Substitutions in a nanobody against Lygus hesperus C8orf38

The starting design is a 112-residue nanobody modelled against the mitochondrial UPF0551 protein C8orf38 from Lygus hesperus, or possibly one domain of it. All structures and binding effects here are inferred by computation, not observed.

Target: MILLRNFHLVPSRTCRSFSARSSPSPADYCINLVKQYDYENFLCTLLLPGNLRRAAFCIRAFNIEVSLIGDKITEENIGLMRYKWWNEALGGIYNEKSALKHPVVLELNKVIKEHKLLKRQFTRLITARSNSIPKTGFKTMTDMEAYAEESTSPVYYLILQAAGTNVLNVPTYL

Starting design: EVQLVESGGGLVQAGGSLRLSCVASGISLPDHNIAWYRQPPGNERDWVATIFELWIDPADSVKGRFTVSRDNAKNTLYLQMNSLEPEDTATYYCWDHFGNIWGQGTLVTVSS

In silico complex, binder last:
């Protein structure tokens, strides 16, 4: 069953001012983020069963937020500050501290608890991007392959874990 | 250098309205997770509302009375406070979650 919620979010429209009395739910925010920045996976994720679909949108929204940090900053230290913030936000979730008021963090808190997702996989996604700050490119094919692995495979491990797959024996190339 | 500067505080009668501003420099407000906090006299800071991109989440205590808005061209965040009550008396701060940067605060006093 596919439920298409609120698609009138227009995050690419730069307006001079905006005011809202209510915002979409954290779950809907994640759906809209994936739709805007990763449309192919938005369509694929719609085909998943309901509880897995919510988790997959959340995991992919997290990956998009982390991947966009490099695109949105002009200063390396501001980018490192944002990666540190995401690590601290994850720490807060896994230590059951008060949730930070960010829609993806709020949704992650629910999804991580429901599916007992591994913190390490989220940390790998952050580290892959933070390690690529100051680089102008990859020096070797091995470096490029490592980046591709660390920026992609953890998403699939997390989705498989949410589906109930035992990830202890899952190959790194998944 | 990242800075946040609040303004617009003052004395207002109960039932009145006031609009606070938070002007940012060194960051683009739409790309940051910014919050309004308030510190009543003799108490700890309380969360008021958060804005991230188009996401707005107000605290229950101010829902329906306070409205958050942003002017991207001026890189300025606004807090419109209506139906003010004496318990809204506090120093109001804006905070950048990502940078852990606080403004200097602006005092709001609501008289009965």
């Amino acid at each position: 069953m596919i439920l298409l919620r609120n698609f009138h979010l227009v995050p690419s429209r730069t307006c001079r001012s905006f005011s809202a009395r209510s915002s979409p739910s954290p779950a809907d925010y994640c759906i809209n983020l994936v739709k805007q920045y990763d449309y192919e996976n938005f369509l694929c994720t719609l085909l998943l069963p309901g509880n897995l679909r919510r988790a997959a949108f959340c995991i992919r929204a997290f990956n998009i937020e982390v991947s966009l940090i490099g695109d949105k900053i002009t200063e390396e230290n501001i980018g490192l500050m944002r990666y540190k913030w995401w690590n601290e936000a994850l720490g807060g979730i896994y230590n059951e501290k008060s949730a930070l008021k960010h829609p993806v963090v709020l949704e992650l808190n629910k999804v991580i608890k429901e599916h007992k997702l591994l913190k390490r996989q989220f940390t790998r996604l952050i580290t892959a991007r933070s390690n690529s700050i100051p680089k102008t490119g990859f020096k070797t094919m091995t470096d490029m392959e490592a980046y591709a692995e660390e920026s992609t495979s953890p998403v699939y491990y997390l989705i498989l874990q949410a589906a109930g797959t035992n990830v202890l024996n899952v190959p790194t190339y998944l | 250098e990242v800075q946040l500067v609040e303004s617009g505080g003052g004395l207002v009668q109960a039932g009145g309205s006031l609009r606070l501003s938070c002007v940012a420099s060194g960051i683009s407000l739409p790309d940051h997770n910014i919050a309004w906090y308030r510190q009543p006299p003799g108490n700890e800071r309380d969360w008021v509302a958060t804005i991230f991109e188009l996401w707005i989440d107000p605290a229950d205590s101010v829902k329906g009375r306070f409205t958050v808005s942003r002017d991207n061209a001026k890189n300025t965040l606004y807090l419109q406070m209506n139906s003010l009550e004496p318990e809204d008396t506090a120093t109001y701060y804006c905070w950048d979650h990502f940078g852990n940067i606080w403004g200097q605060g602006t005092l709001v006093t609501v008289s009965s």

Numbering is sequential along each chain, rather than by an antibody scheme. The nanobody's CDR2 lies against target Y29, E65, P103 and the loop around S23. CDR1 reaches target K72, R82 and K101, while CDR3 rests on target R82 and W85. Framework residues touch target K101 and the stretch from C15 to S19. Each mutant is compared with the working design, the best so far.

1. What do F52Y and L54W do in CDR2? Result: The mutant is a far poorer predicted binder. Originally F52 sits against target Y29, E65, H102 and P103, and L54 against target F18. The mutant has no reliable pose, so crowding by the larger side chains is only a guess.

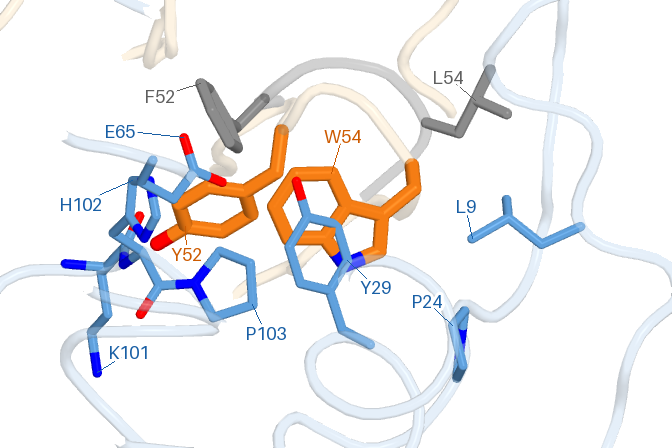
F52Y and L54W overlaid on the earlier pose near target Y29, E65 and P103, with old side chains gray, new ones orange and target residues blue. These views use one predicted model apiece and draw its polar contacts as dashes; the description keeps to bonds found in a majority of the models.

2. How do H97M and G99Y fare in CDR3? Result: They score far below the starting design. H97 lies against target W85 and hydrogen-bonds to it through the backbone, while G99 grazes target M81. No dependable pose emerges. Losing the ring at 97 or the flexible glycine might unsettle the loop.

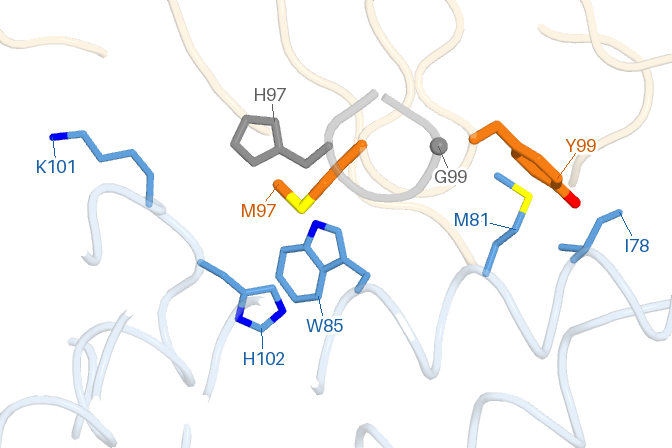
H97M and G99Y beside target M81 and W85.

3. What about D31N and N33G in CDR1? Result: Predicted binding is poorer. Asparagine cannot keep D31's salt bridge with target K72, and glycine lacks the side chain with which N33 hydrogen-bonds to the target K101 backbone. The mutant's placement is uncertain, leaving the cause open.

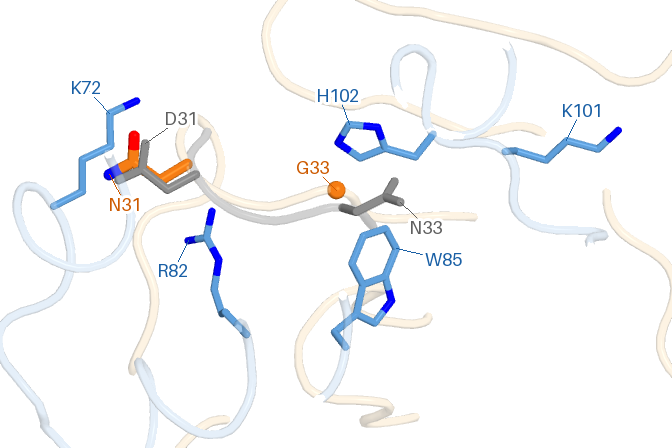
D31N and N33G near target K72, R82 and K101.

4. And D31L with N33L? Result: This mutant scores above the start and becomes the working design. L31 gives up the salt bridge but still lies against target K72 and keeps its backbone hydrogen bond to target R82. L33 trades its bond to target K101 for contact with target W85 and H102, and CDR2 gains backbone bonds to target S23. Nonpolar packing apparently can replace the lost polar contacts.

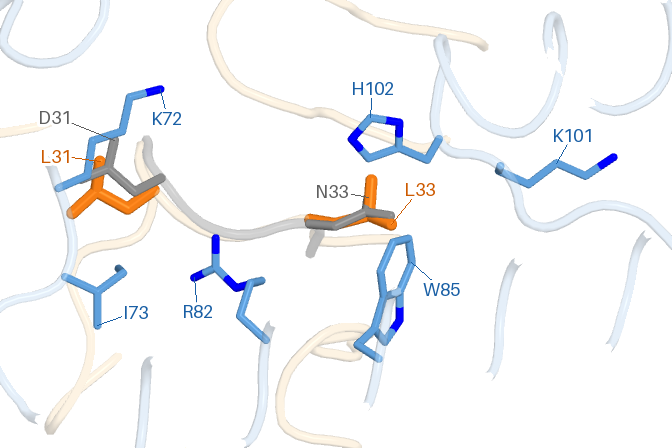
D31L and N33L among target K72, R82, W85 and H102.

5. What happens with I56T in CDR2 and G99N in CDR3? Result: The pair makes a poorer predicted binder. T56 adds a side-chain hydrogen bond to target S23 but loses isoleucine's contact with target F18 and A20. Binder L54 also loses its bond to S23, and N99, like glycine, only brushes target M81. The new bond may not repay these losses.

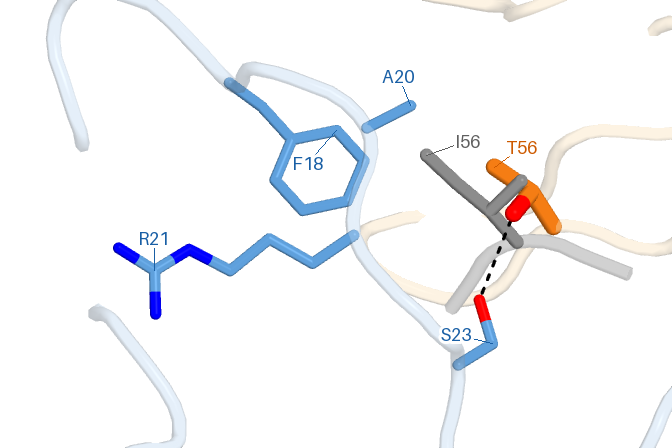
I56T beside target F18, A20 and S23.

6. How do T50A in CDR2 and F98Y in CDR3 compare? Result: They fall far below the working design. T50 touches target K101, and F98 rests on target R82 and W85. Alanine shortens one side chain and tyrosine adds a hydroxyl to the other, but no trustworthy pose shows which matters.

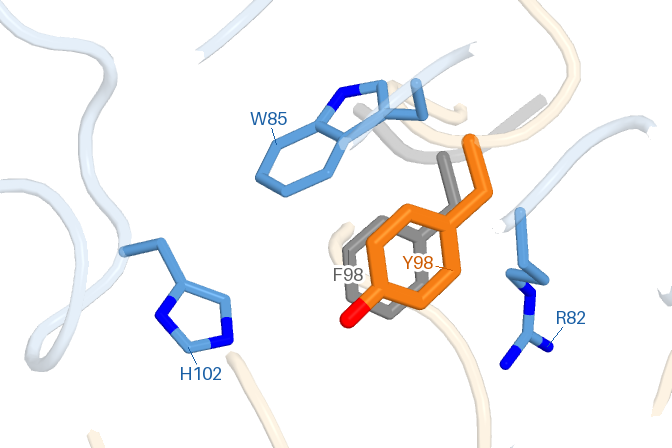
F98Y near target R82, W85 and H102.

7. What comes of L31V with F98L? Result: Predicted binding is much poorer, and the pose is unresolved. Valine may reach target K72 less well than L31 does, while leucine lacks the flat ring that F98 presents to target R82 and W85.

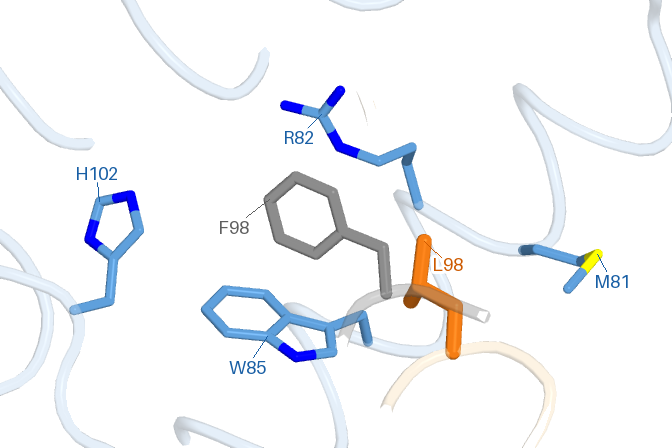
F98L near target M81, R82 and W85.

8. How does T50S with F98V do? Result: It scores far below the working design, without a credible pose. Serine removes a methyl group beside target K101, and valine offers target R82 and W85 much less surface than phenylalanine. Either loss could contribute.

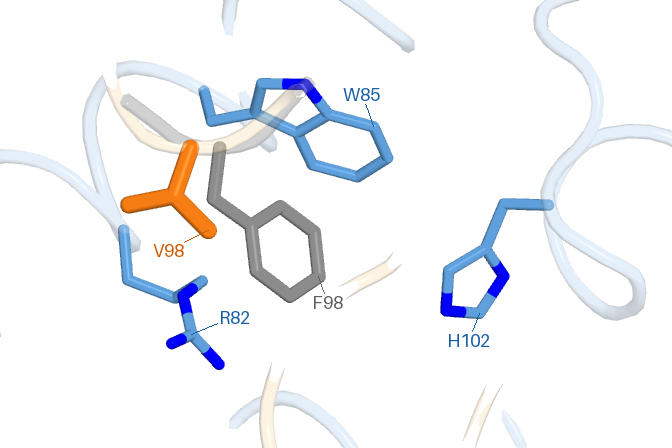
F98V overlaid on the earlier pose beside target R82, W85 and H102.

9. What follows from P30A in CDR1 and F52N? Result: The mutant is a much poorer predicted binder. Neither residue at 30 makes steady contact with the target. N52 only skims target Y29, H102 and P103, where F52 sits snugly, and no longer reaches target E65. The lost ring is the likelier cause, though removing proline could also alter CDR1.

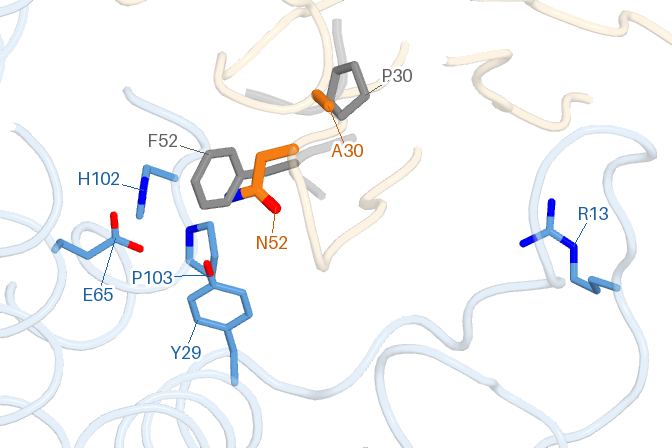
P30A and F52N with target Y29, E65, H102 and P103.

10. What if L31A accompanies F98L? Result: The mutant lands far below the working design and cannot be placed with confidence. Alanine removes most of the side chain touching target K72, and the ring against target R82 and W85 is gone. Both F98L mutants also shorten residue 31, so the effects cannot be separated.

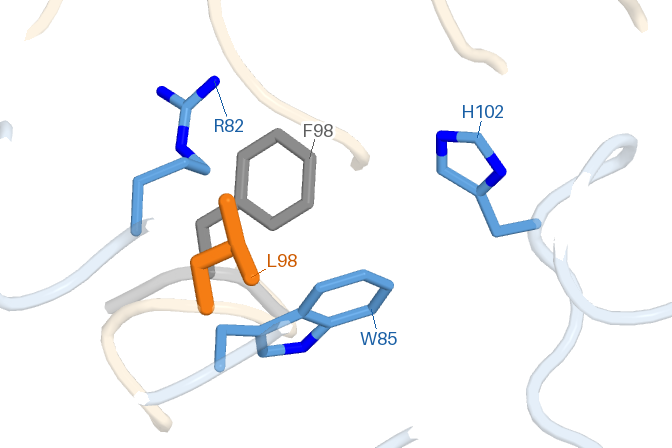
F98L overlaid on the earlier pose near target R82, W85 and H102.

11. How does F52Y fare with L54D? Result: This is a better predicted binder, and both substitutions enter the working design. Y52 keeps phenylalanine's contacts and adds a hydrogen bond to target E65, a good acceptor for its hydroxyl. D54 retains the backbone bond to target S23, although it and binder I56 leave target F18. The contrast with mutant 1 suggests tryptophan was the problem there, but CDR1 also differs.

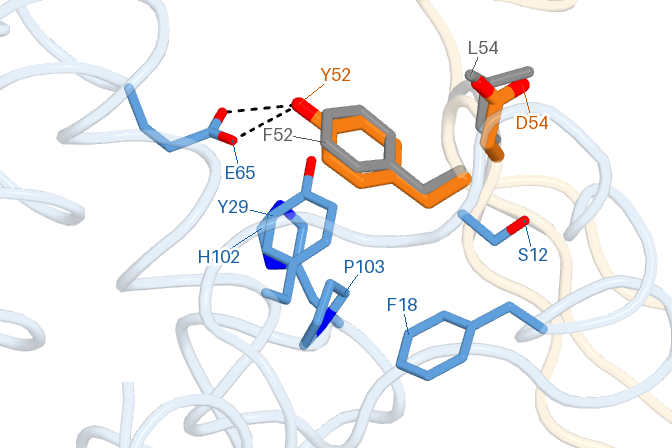
F52Y and L54D with target F18, Y29, E65 and P103.

12. What do Y52R and I56L bring? Result: The mutant scores below the working design. R52 forms a salt bridge with target E65 and a hydrogen bond to target H102, but approaches the positive target R82. Binder E53 loses its salt bridge to target K72. These costs may outweigh the gains, which include L56 touching target F18 and S19.

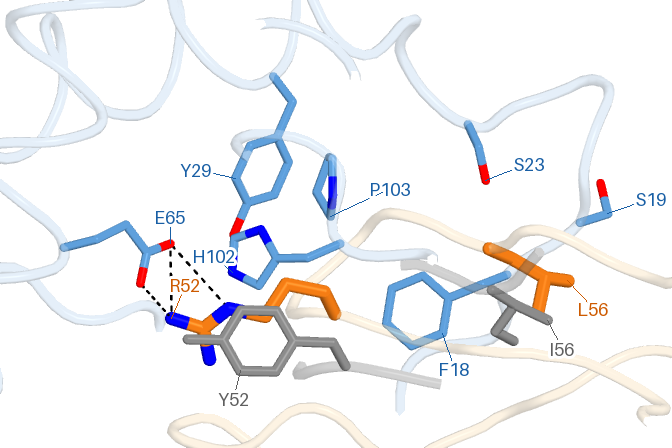
Y52R and I56L near target F18, S19, E65 and H102.

13. What is the effect of W55I in CDR2 with H97W? Result: Predicted binding is far poorer, with no convincing pose. W55 spreads across target P24, Y29, P103, L106 and their neighbours, and H97 now touches target W85 and L100. Isoleucine may cover too little at 55, or tryptophan may crowd 97.

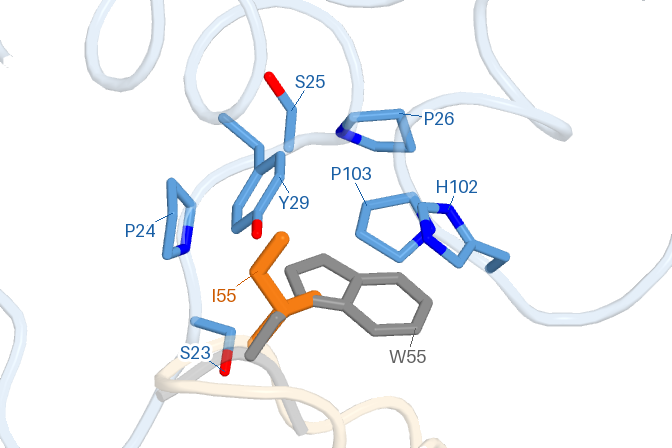
W55I overlaid on the earlier pose near target P24, Y29 and P103.

14. And W55T with F98W? Result: This pair scores far below the working design. Threonine removes the aromatic surface against target Y29 and P103, while tryptophan enlarges the ring beside target R82, W85 and H102. With the pose uncertain, neither can be singled out.

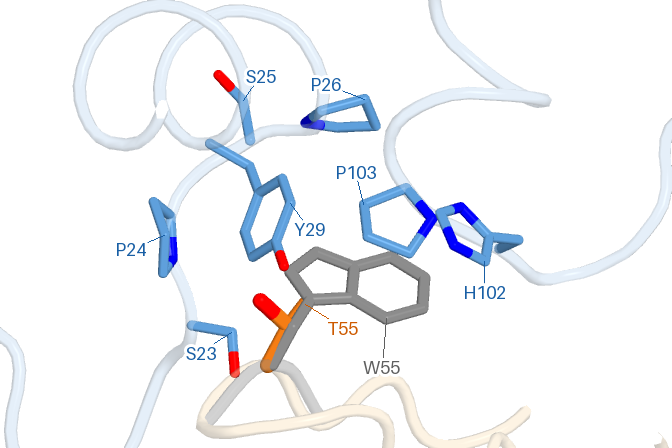
W55T overlaid on the earlier pose beside target P24, Y29 and P103.

15. Where do D54G and F98Y rank? Result: They score below the working design, and the pose shifts. G54 loses the backbone bond to target S23, perhaps because glycine loosens the loop. Y98 keeps contact with target R82 and W85 but not H102.

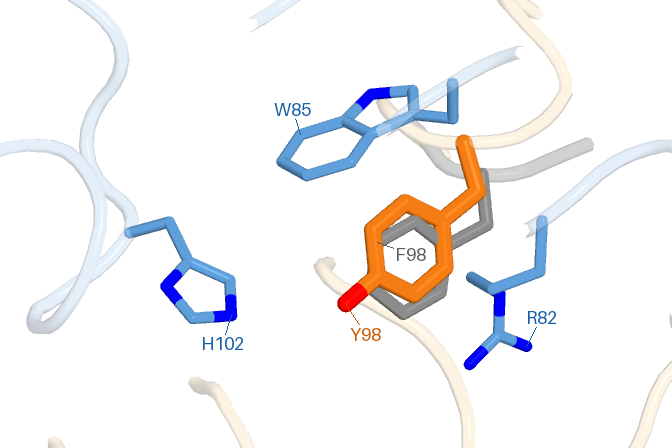
F98Y among target R82, W85 and H102.

16. What happens with W55Y and H97S? Result: The mutant is a better predicted binder and becomes the working design. Y55 holds target Y29 and P103 and gains P26, while giving up tryptophan's other contacts. Binder D54 now touches target P24. S97 no longer lies against target W85 and L100, but hydrogen-bonds to W85 through both backbone and side chain. Smaller residues may fit more closely, though neither is tested alone.

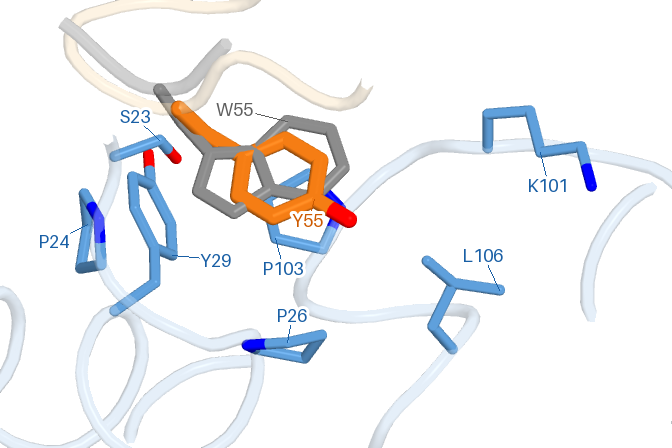
W55Y near target P24, P26, Y29 and P103.

17. How do T50I and Y55H turn out? Result: They score far below the working design and yield no reliable pose. Isoleucine replaces threonine's hydroxyl with more bulk beside target K101. Histidine, smaller and more polar than tyrosine, may suit target P26, Y29 and P103 less well.

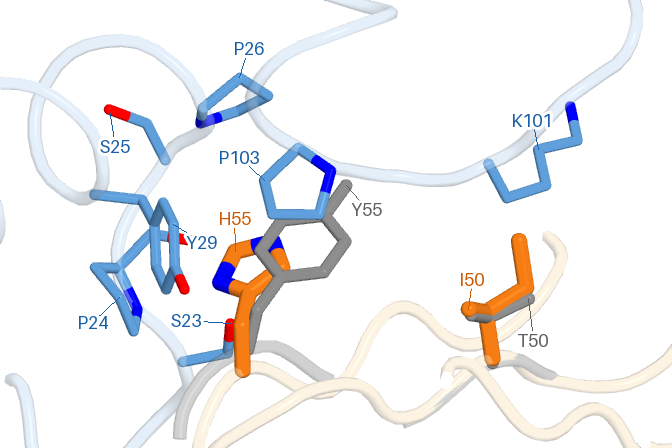
T50I and Y55H overlaid on the earlier pose near target P26, Y29, K101 and P103.

The best design is mutant 16, carrying D31L, N33L, F52Y, L54D, W55Y and H97S. It is a far better predicted binder than the start, with a confidently modelled interface.

Final design: EVQLVESGGGLVQAGGSLRLSCVASGISLPLHLIAWYRQPPGNERDWVATIYEDYIDPADSVKGRFTVSRDNAKNTLYLQMNSLEPEDTATYYCWDSFGNIWGQGTLVTVSS

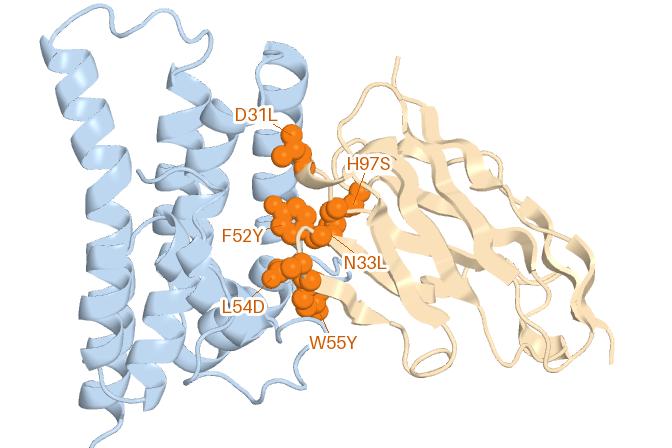
The final complex, with the target pale blue, the binder pale orange and side chains that differ from the start as orange spheres.

What does this target want from a binder? The predictions favor aromatic rings in CDR2: Y52 against target Y29, H102 and P103 with its hydroxyl reaching E65, and Y55 against target P26, Y29 and P103. In CDR1 they favor leucines, at 31 beside target K72 and at 33 against target W85 and H102. In CDR3 they favor F98 on target R82 and W85, with a small hydrogen-bonding serine at 97. Binder W47 and T50 against target K101, E53 paired with target K72, D54 on target P24 and I56's backbone bond to target S23 complete the interface.

The predictions disfavor asparagine or arginine at 52, tryptophan or glycine at 54, isoleucine, threonine or histidine at 55, and every tested replacement of T50 or F98. All substitutions come in pairs, so these preferences for single positions remain inferences.